Redesigning a minibinder against a Prunus LOB domain protein

The target is a LOB domain-containing protein from Prunus.

Target sequence: MENRDQGAAQNHACASCKQQRRKCDETCEMAPYFPASRYSEFQNAHKIFGVSNIQKIMAMAAPDRRQAAAESILTEGNARKNYPVHGCLGIIRGLNAQIQGLERELHIMKQHLELCKEKEELDGKKNQSKEEDLQHDQSDGLNFPSQILPDLARL

Starting binder: SIEEDEEKVKELREEIKELLEEIDDTDDLDEIIEKSEEIIEKLEQAIEALENIIEALELLIEAYKFILEGDERGDGQIEALNAILFGEEA

A model of the two together, with the target as the first chain:
């Protein structure tokens, strides 16, 4: 029991039809990919592509690639909200910088772990051979203060 | 999904921070080794999650390029879309 009431149709319309202020019915080819629940994201993409270009992109995609095309459109629009010039490429550059930082921290942690394990083996050999040794005093450079790994605290 | 991987990275960063603080608070070598191994595992997981996000974004960008290359008109509309999506040098 639905009517073609223009006001009611906008509230139930997919994001594309809502943006165009058109009635949306069960034959709409955009509805499966741009549901009303993602209207805010569609508005971001609309600012970048325009509805006409979004429709062209969706029509050029093969049916089995249309969900990916829709997600790509929405993701680029969202990315350009915070990165107006570079979009998703800007996000990728930032992620690569984060990876490089984590890889440096990982390298430092692995080196320090090896030193700790080497000290553990030496302590084990001391305990095995002699008991009157005073242990301690060989833990120099084994500290892991947060200042050694600043990228983890900041990034 | 990208959102799940982003949340995982945030959680891993907090867990690593807590482990580093625990290391600073102990002189027990066995505890330092155990927590350092946990940090290494969490760093590797965080790097993997970030790489998954990058791969997903690169696949999305490749889908754009594939769709745009299928349009053989080559007119100003395609050039404008490329400039918007990929930041053409001008």

All structures and outcomes here come from computation, and none was measured in an experiment.

Trial 1 gives the binder Glu6→Ile + Leu50→Gly + Tyr64→Lys + Asp71→Leu, and computed binding goes down. In binder helix 2, Leu50 packed against target Gln98 and Ile99, whereas glycine only grazes Ile99. Lost packing and glycine's tendency to loosen helices may outweigh the new salt bridge from Lys64 to target Glu76, though no substitution is isolated. The starting design remains the current lead.

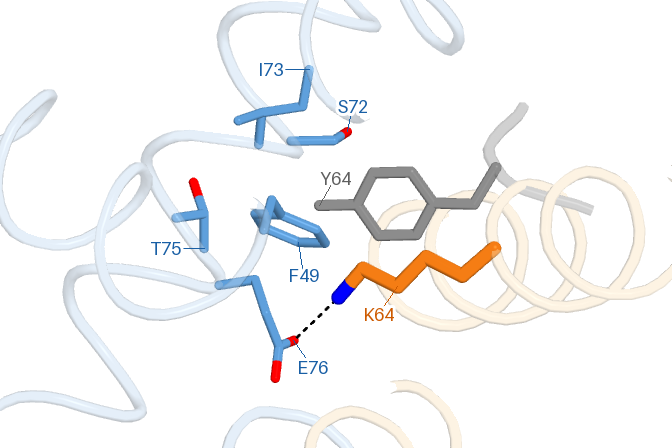
Tyr64→Lys, with the old side chain gray, the new one orange, and target residues including Phe49, Ser72 and Glu76 blue. In every panel, a dashed line is a polar contact in that particular model; the text follows the consensus of the predictions, so the two can differ.

Trial 2, Arg13→Lys + Glu44→Ser + Glu58→Met, is predicted to bind about as well as the current lead. Lys13 in helix 1 preserves the hydrogen bond to target Gln98. In helix 2, Ser44 gives up a salt bridge to target Lys110 while Met58 settles against target Ile92, possibly an even trade.

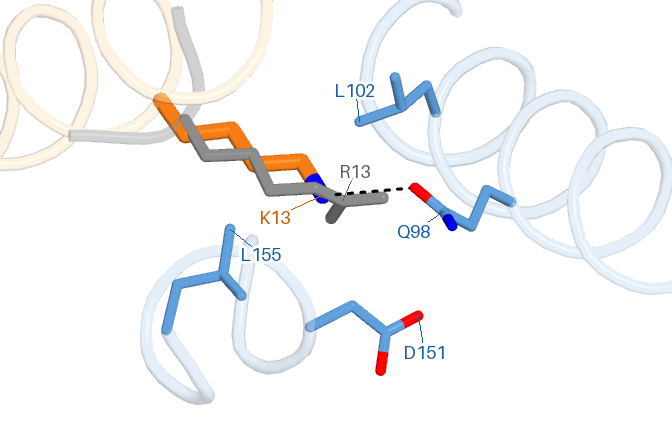
Arg13→Lys beside target Gln98 and Leu155.

Trial 3 makes Ile16→Lys + Leu20→Lys + Ile67→Phe, leaving computed binding about level. Both helix 1 lysines form salt bridges with target Glu105, replacing hydrophobic contacts with target Leu152 and Leu149. Phe67 retains target Ile57 but loses Met60 and Ala69.

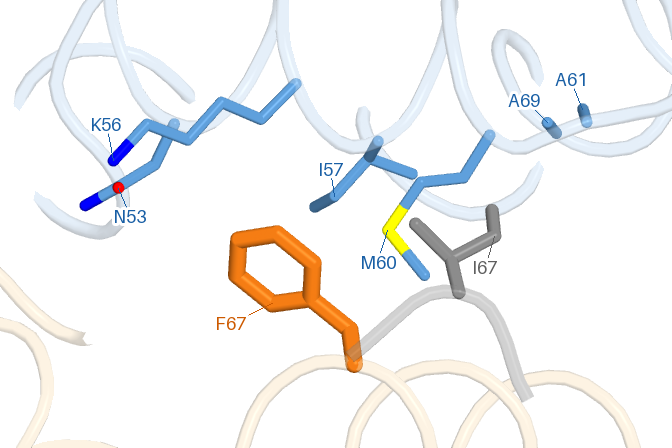
Ile67→Phe near target Ile57, Met60 and Ala69.

Trial 4, Leu20→Glu + Leu29→Tyr + Phe66→Met + Phe86→Tyr, is expected neither to help nor to hurt. At the start of helix 2, Tyr29 exchanges packing against target Cys116 for a hydrogen bond to target Asp123. Glu20 puts a negative charge near target Glu105, which may cancel any benefit.

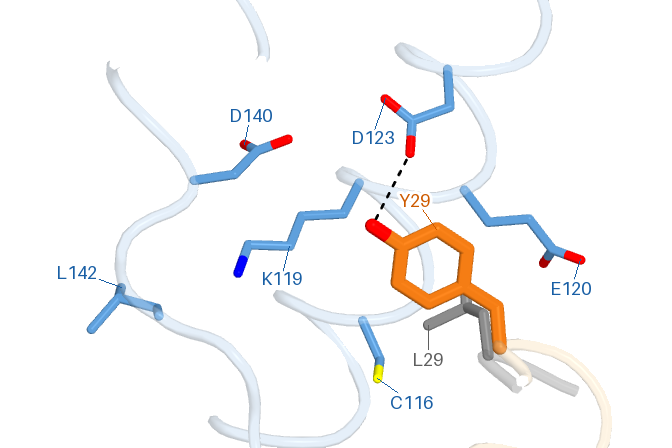
Leu29→Tyr with target Cys116, Lys119, Glu120 and Asp123.

In trial 5, Ile16→Leu + Leu81→Ile makes little difference to computed binding. Leu16 still lies against target Leu152, while position 81 in helix 3 moves from target Phe49 and Asn53 to Met60. Both substitutions conserve size and hydrophobicity, which may be why they are tolerated.

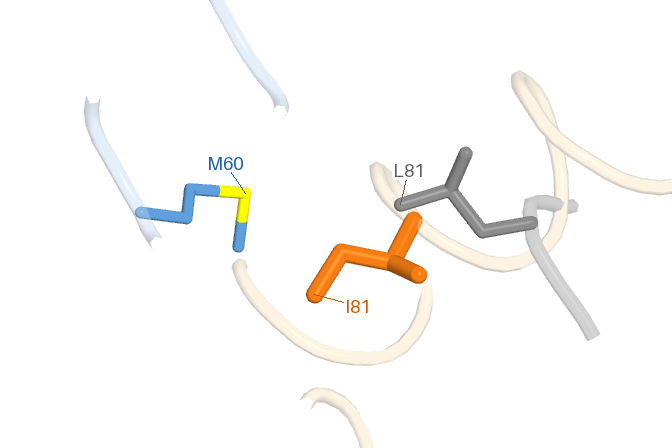
Leu81→Ile near target Met60, with the old binder overlaid on the new pose.

Trial 6 brings Glu51→Gly + Ile67→Phe + Ile84→Thr, and the complex is predicted to be about as stable as before. Removing Glu51 relieves a likely repulsion from target Glu103, but position 84 loses its backbone hydrogen bond to target Arg80. Phe67 now rests on target Ala61, Arg65 and Ala69, so the ring has no consistent seat across trials.

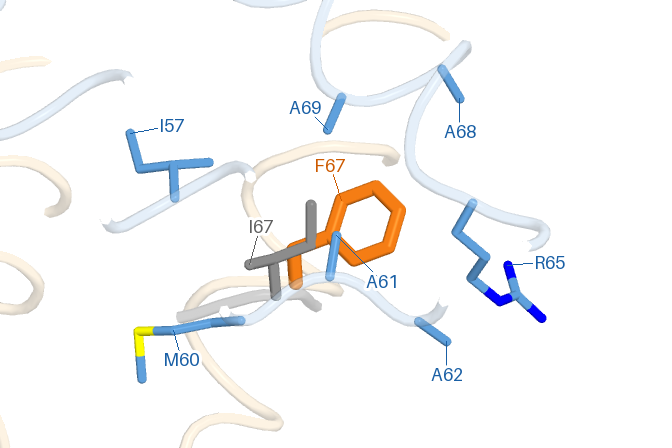
Ile67→Phe among target Ala61, Arg65 and Ala69.

Trial 7, Leu29→Phe + Asp30→Ser + Glu44→Tyr, is predicted to bind much like the current lead. Ser30 removes a negative charge beside target Glu120. Tyr44 replaces the salt bridge to target Lys110 with packing and a hydrogen bond, suggesting that this charge pair is replaceable.

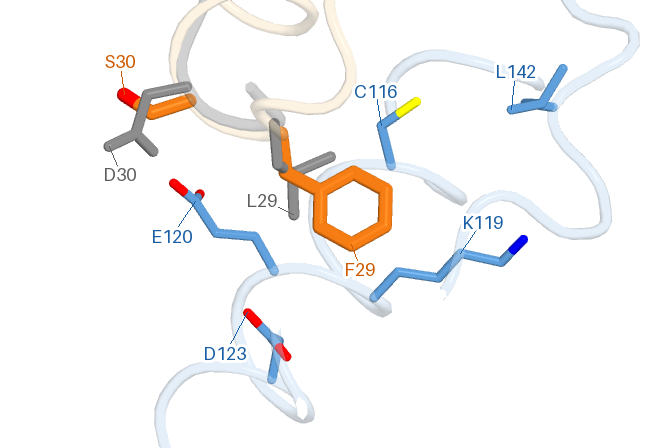
Leu29→Phe + Asp30→Ser beside target Lys119, Glu120 and Asp123.

With Leu29→Tyr + Glu37→Gln + Leu43→Met in trial 8, computed binding holds steady. Along helix 2, neutral Gln37 stays against target Leu113 but forfeits the salt bridge to target Lys117. The flexible Met43 adds contact with target Leu102, perhaps compensating.

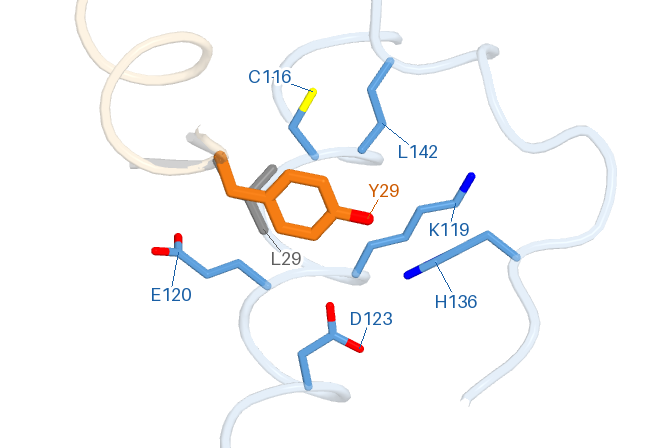
Leu29→Tyr near target Cys116, Lys119 and Glu120.

Trial 9, Glu44→Lys + Ala63→Ile, is expected to have little effect. Lys44 turns the salt bridge with target Lys110 into a meeting of like charges, yet still packs against target Leu106. Ile63 finds no steady partner. The charge at binder position 44 therefore seems to matter little.

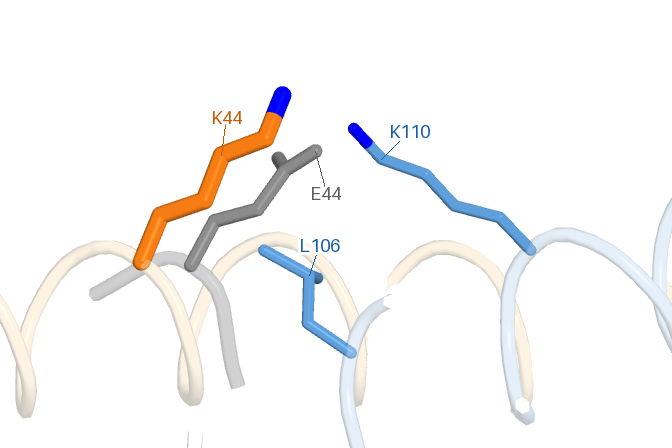
Glu44→Lys with target Leu106 and Lys110.

Trial 10 combines Arg13→Tyr + Asp30→Gln + Ile32→His + Leu50→Gln, and computed binding hardly moves. Tyr13 trades its hydrogen bond to target Gln98 for packing among target Leu102, Leu149 and Leu152. Gln30, His32 and Gln50 hydrogen-bond to target Glu120, His112 and Gln98, respectively. Such bonds may only repay the cost of taking polar groups out of water.

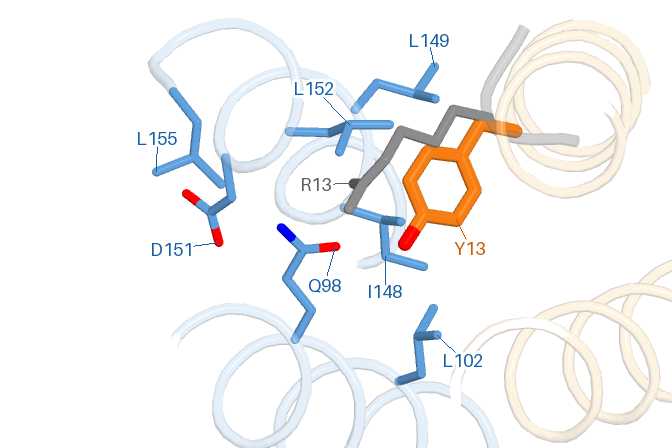
Arg13→Tyr among target Gln98, Leu102, Leu149 and Leu152.

Trial 11, Ile53→Thr + Ile54→Thr + Leu81→Met, is predicted neither to stabilize nor to destabilize the complex. Midway along helix 2, Thr53 keeps target Leu95, but Thr54 only brushes the surface that isoleucine packed against. Met81 loses target Phe49 and Asn53, and the binder shifts. The contacts do not explain why this costs so little.

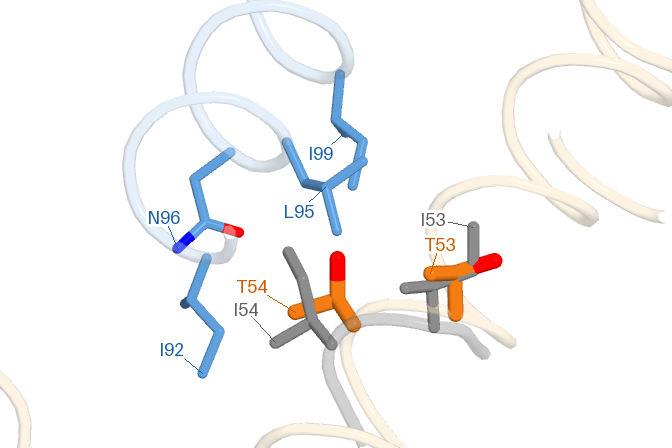
Ile53→Thr + Ile54→Thr facing target Ile92, Leu95, Asn96 and Ile99.

In trial 12, Leu20→Asn + Leu43→Met + Phe66→Leu leaves predicted binding essentially unchanged. Polar Asn20 only skims target Leu149, where leucine packed, hinting that this helix 1 contact contributes little. Met43 retains target Leu106 and Leu152, and position 66 has no steady contact either way. The starting design is still the current lead.

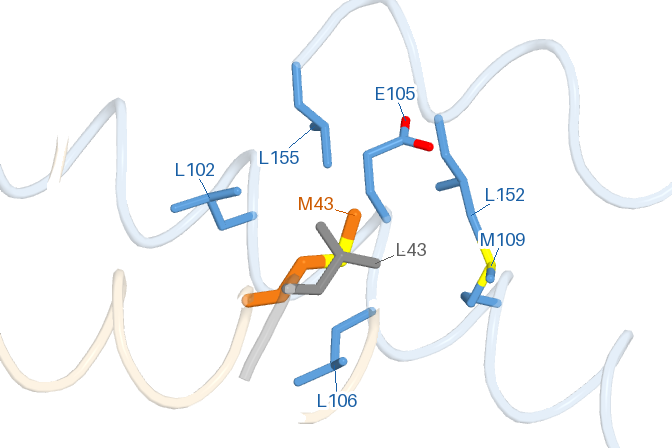
Leu43→Met near target Glu105, Leu106 and Leu152.

Trial 13 makes Leu60→Val + Glu72→Gln + Ile78→Leu, and computed binding goes up. In helix 3, Leu78 packs against target Lys56, whose long hydrocarbon stem can suit a nonpolar neighbor; Ile78 had no steady contact. Val60 stays against target Ser72 and Thr75 despite losing a backbone hydrogen bond, and Gln72 in the loop has no lasting partner. The new packing is a plausible cause, but is not tested alone. All three substitutions enter the current lead.

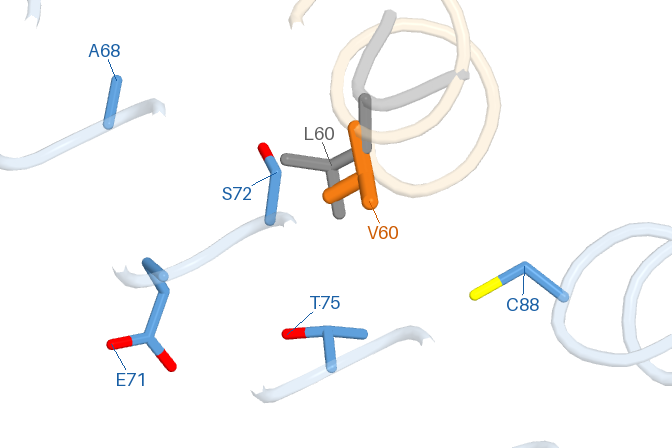
Leu60→Val beside target Ser72, Thr75 and Cys88.

Trial 14, Asp71→Asn + Ile84→Gln, is predicted to bind better. The substituted residues explain little: loop residue 71 still rests on target Met60, and Gln84 only grazes target Ile48 and Arg80. Nearby, however, binder Leu68 gains packing against target Ile57, and binder Gln77 hydrogen-bonds to target Lys56. The benefit may thus be indirect, through a resettling around the loop. Both substitutions are carried forward.

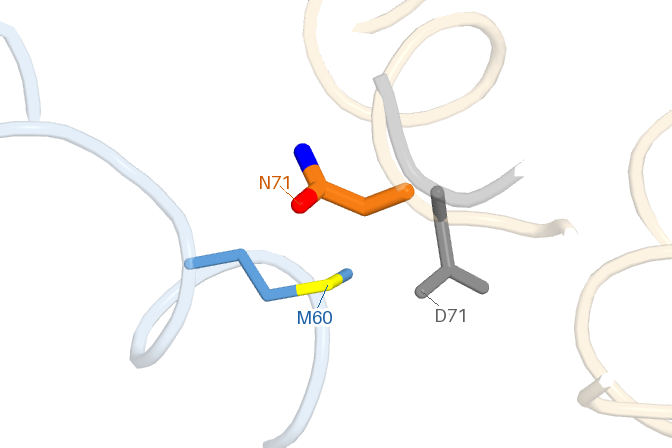
Asp71→Asn next to target Met60.

Trial 15, Ala46→Glu + Leu68→Val + Asp75→Ser, is expected to hurt. Glu46 gains packing against target Leu102, but the shorter Val68 no longer reaches target Ile57, and Ser75 loses the loop's salt bridge to target Lys56. Binder Tyr64 also loses its hold on target Glu76. These losses probably outweigh the gain, and the current lead stands.

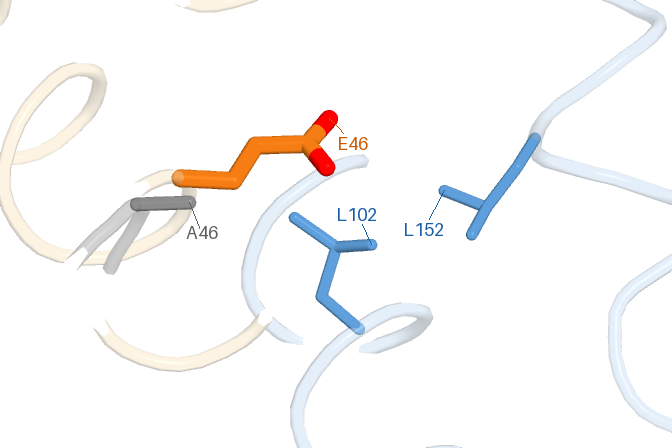
Ala46→Glu with target Leu102 and Leu152.

Trial 16, Leu43→Lys + Ala63→Phe + Tyr64→Phe + Gly70→Gln, is predicted to stabilize the complex. Lys43 lies along target Leu102 and Leu106 and forms a salt bridge with target Glu105, matching a partly oily, partly acidic patch as leucine could not. Late in helix 2, Phe63 packs against target Ile57, Ala69 and Ser72, whereas alanine made only glancing contact. Phe64 gives up a hydrogen bond to target Glu76 but adds packing against target Ile73, and Gln70 just brushes target Met60. The charge pair and fuller hydrophobic fit may together outweigh helix 1's lost packing against target Leu149, Leu152 and Leu155. All four substitutions join the current lead.

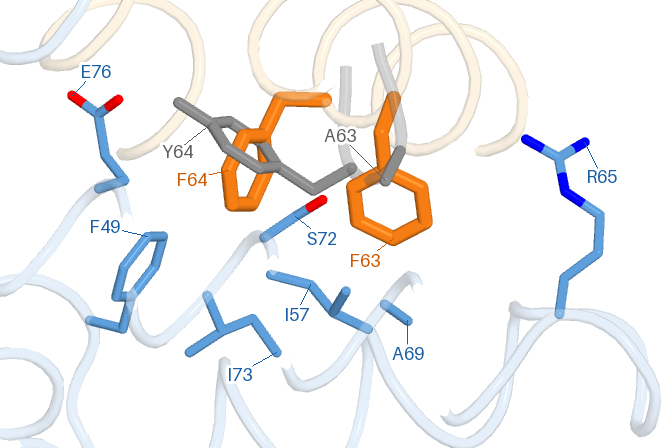
Ala63→Phe + Tyr64→Phe among target Phe49, Ile57, Ala69, Ser72, Ile73 and Glu76.

Trial 17 introduces Leu57→Val + Leu78→Glu, and computed binding stays about the same. Val57 keeps target Cys88, Ile91 and Ile92. Glu78 swaps packing for a salt bridge to target Lys56, while binder Asp75 and Gln77 lose their bonds to that lysine, suggesting competition for one partner. Neither substitution is kept.

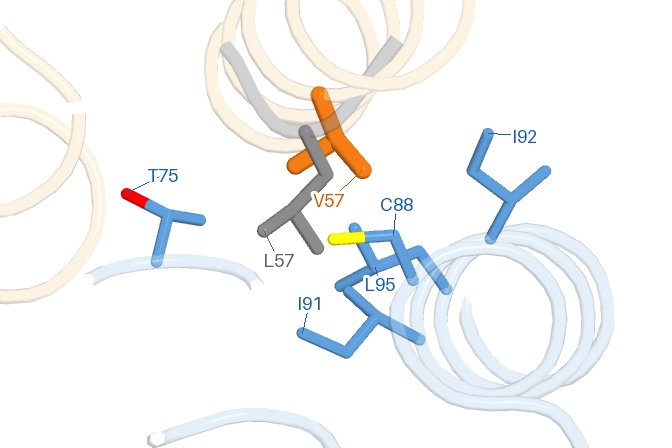
Leu57→Val facing target Cys88, Ile91 and Ile92.

Trial 18, Ser36→Met + Glu37→Ile + Ile54→Met + Glu58→Tyr, is expected to make no appreciable difference. Met36 packs against target His112, Leu113 and Leu152, Met54 extends to target Ile92 and Ile99, and Tyr58 also leans on that Ile92. Ile37 loses the salt bridge to target Lys117, which may offset the extra packing along helix 2. The current lead is retained.

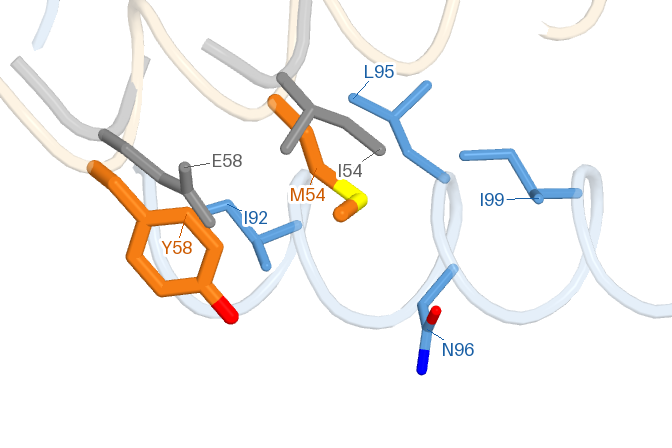
Ile54→Met + Glu58→Tyr near target Ile92, Leu95, Asn96 and Ile99.

The best design overall comes from trial 16 and is predicted to bind far better than the start. It carries Leu43→Lys + Leu60→Val + Ala63→Phe + Tyr64→Phe + Gly70→Gln + Asp71→Asn + Glu72→Gln + Ile78→Leu + Ile84→Gln.

Final binder: SIEEDEEKVKELREEIKELLEEIDDTDDLDEIIEKSEEIIEKKEQAIEALENIIEALELVIEFFKFILEQNQRGDGQLEALNAQLFGEEA

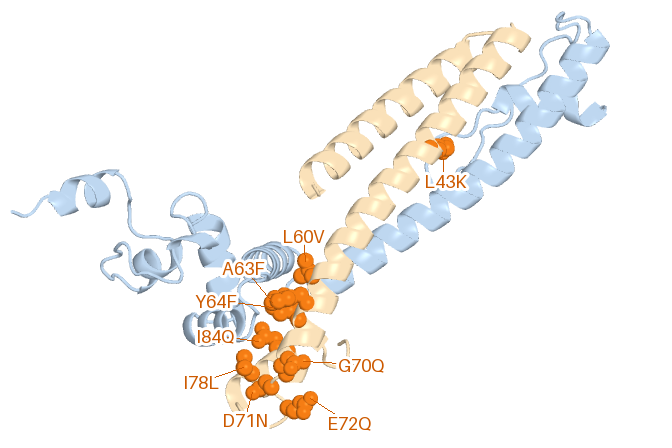
The final complex, with the target pale blue, the binder pale orange, and side chains that differ from the start as orange spheres.

The predictions favor a binder whose long second helix lays a hydrophobic stripe along the target from Cys88 to Glu120, using binder positions 29, 33, 39, 40, 47, 50, 53, 54, 57 and 61. Lysine appears to suit position 43, where it meets both target leucines and target Glu105. Farther along, the favored design places valine at 60, phenylalanines at 63 and 64, and isoleucine at 67 against the target surface around Phe49, Ile57, Met60, Ser72 and Ile73. It surrounds target Lys56 with an acid at binder position 75, a hydrogen-bonding glutamine at 77 and a leucine at 78. Because the substitutions came in groups, each individual preference is an inference.

The predictions argue against combinations that strip position 50 to glycine while putting lysine at 64, or that shorten Leu68 while removing the charge of Asp75. They show little reward for remodeling helix 1, placing aromatics at 29, or adjusting charges at 30, 44 and 51. Every computed gain includes changes between the end of helix 2 and helix 3, making that region the most promising place to refine the fit.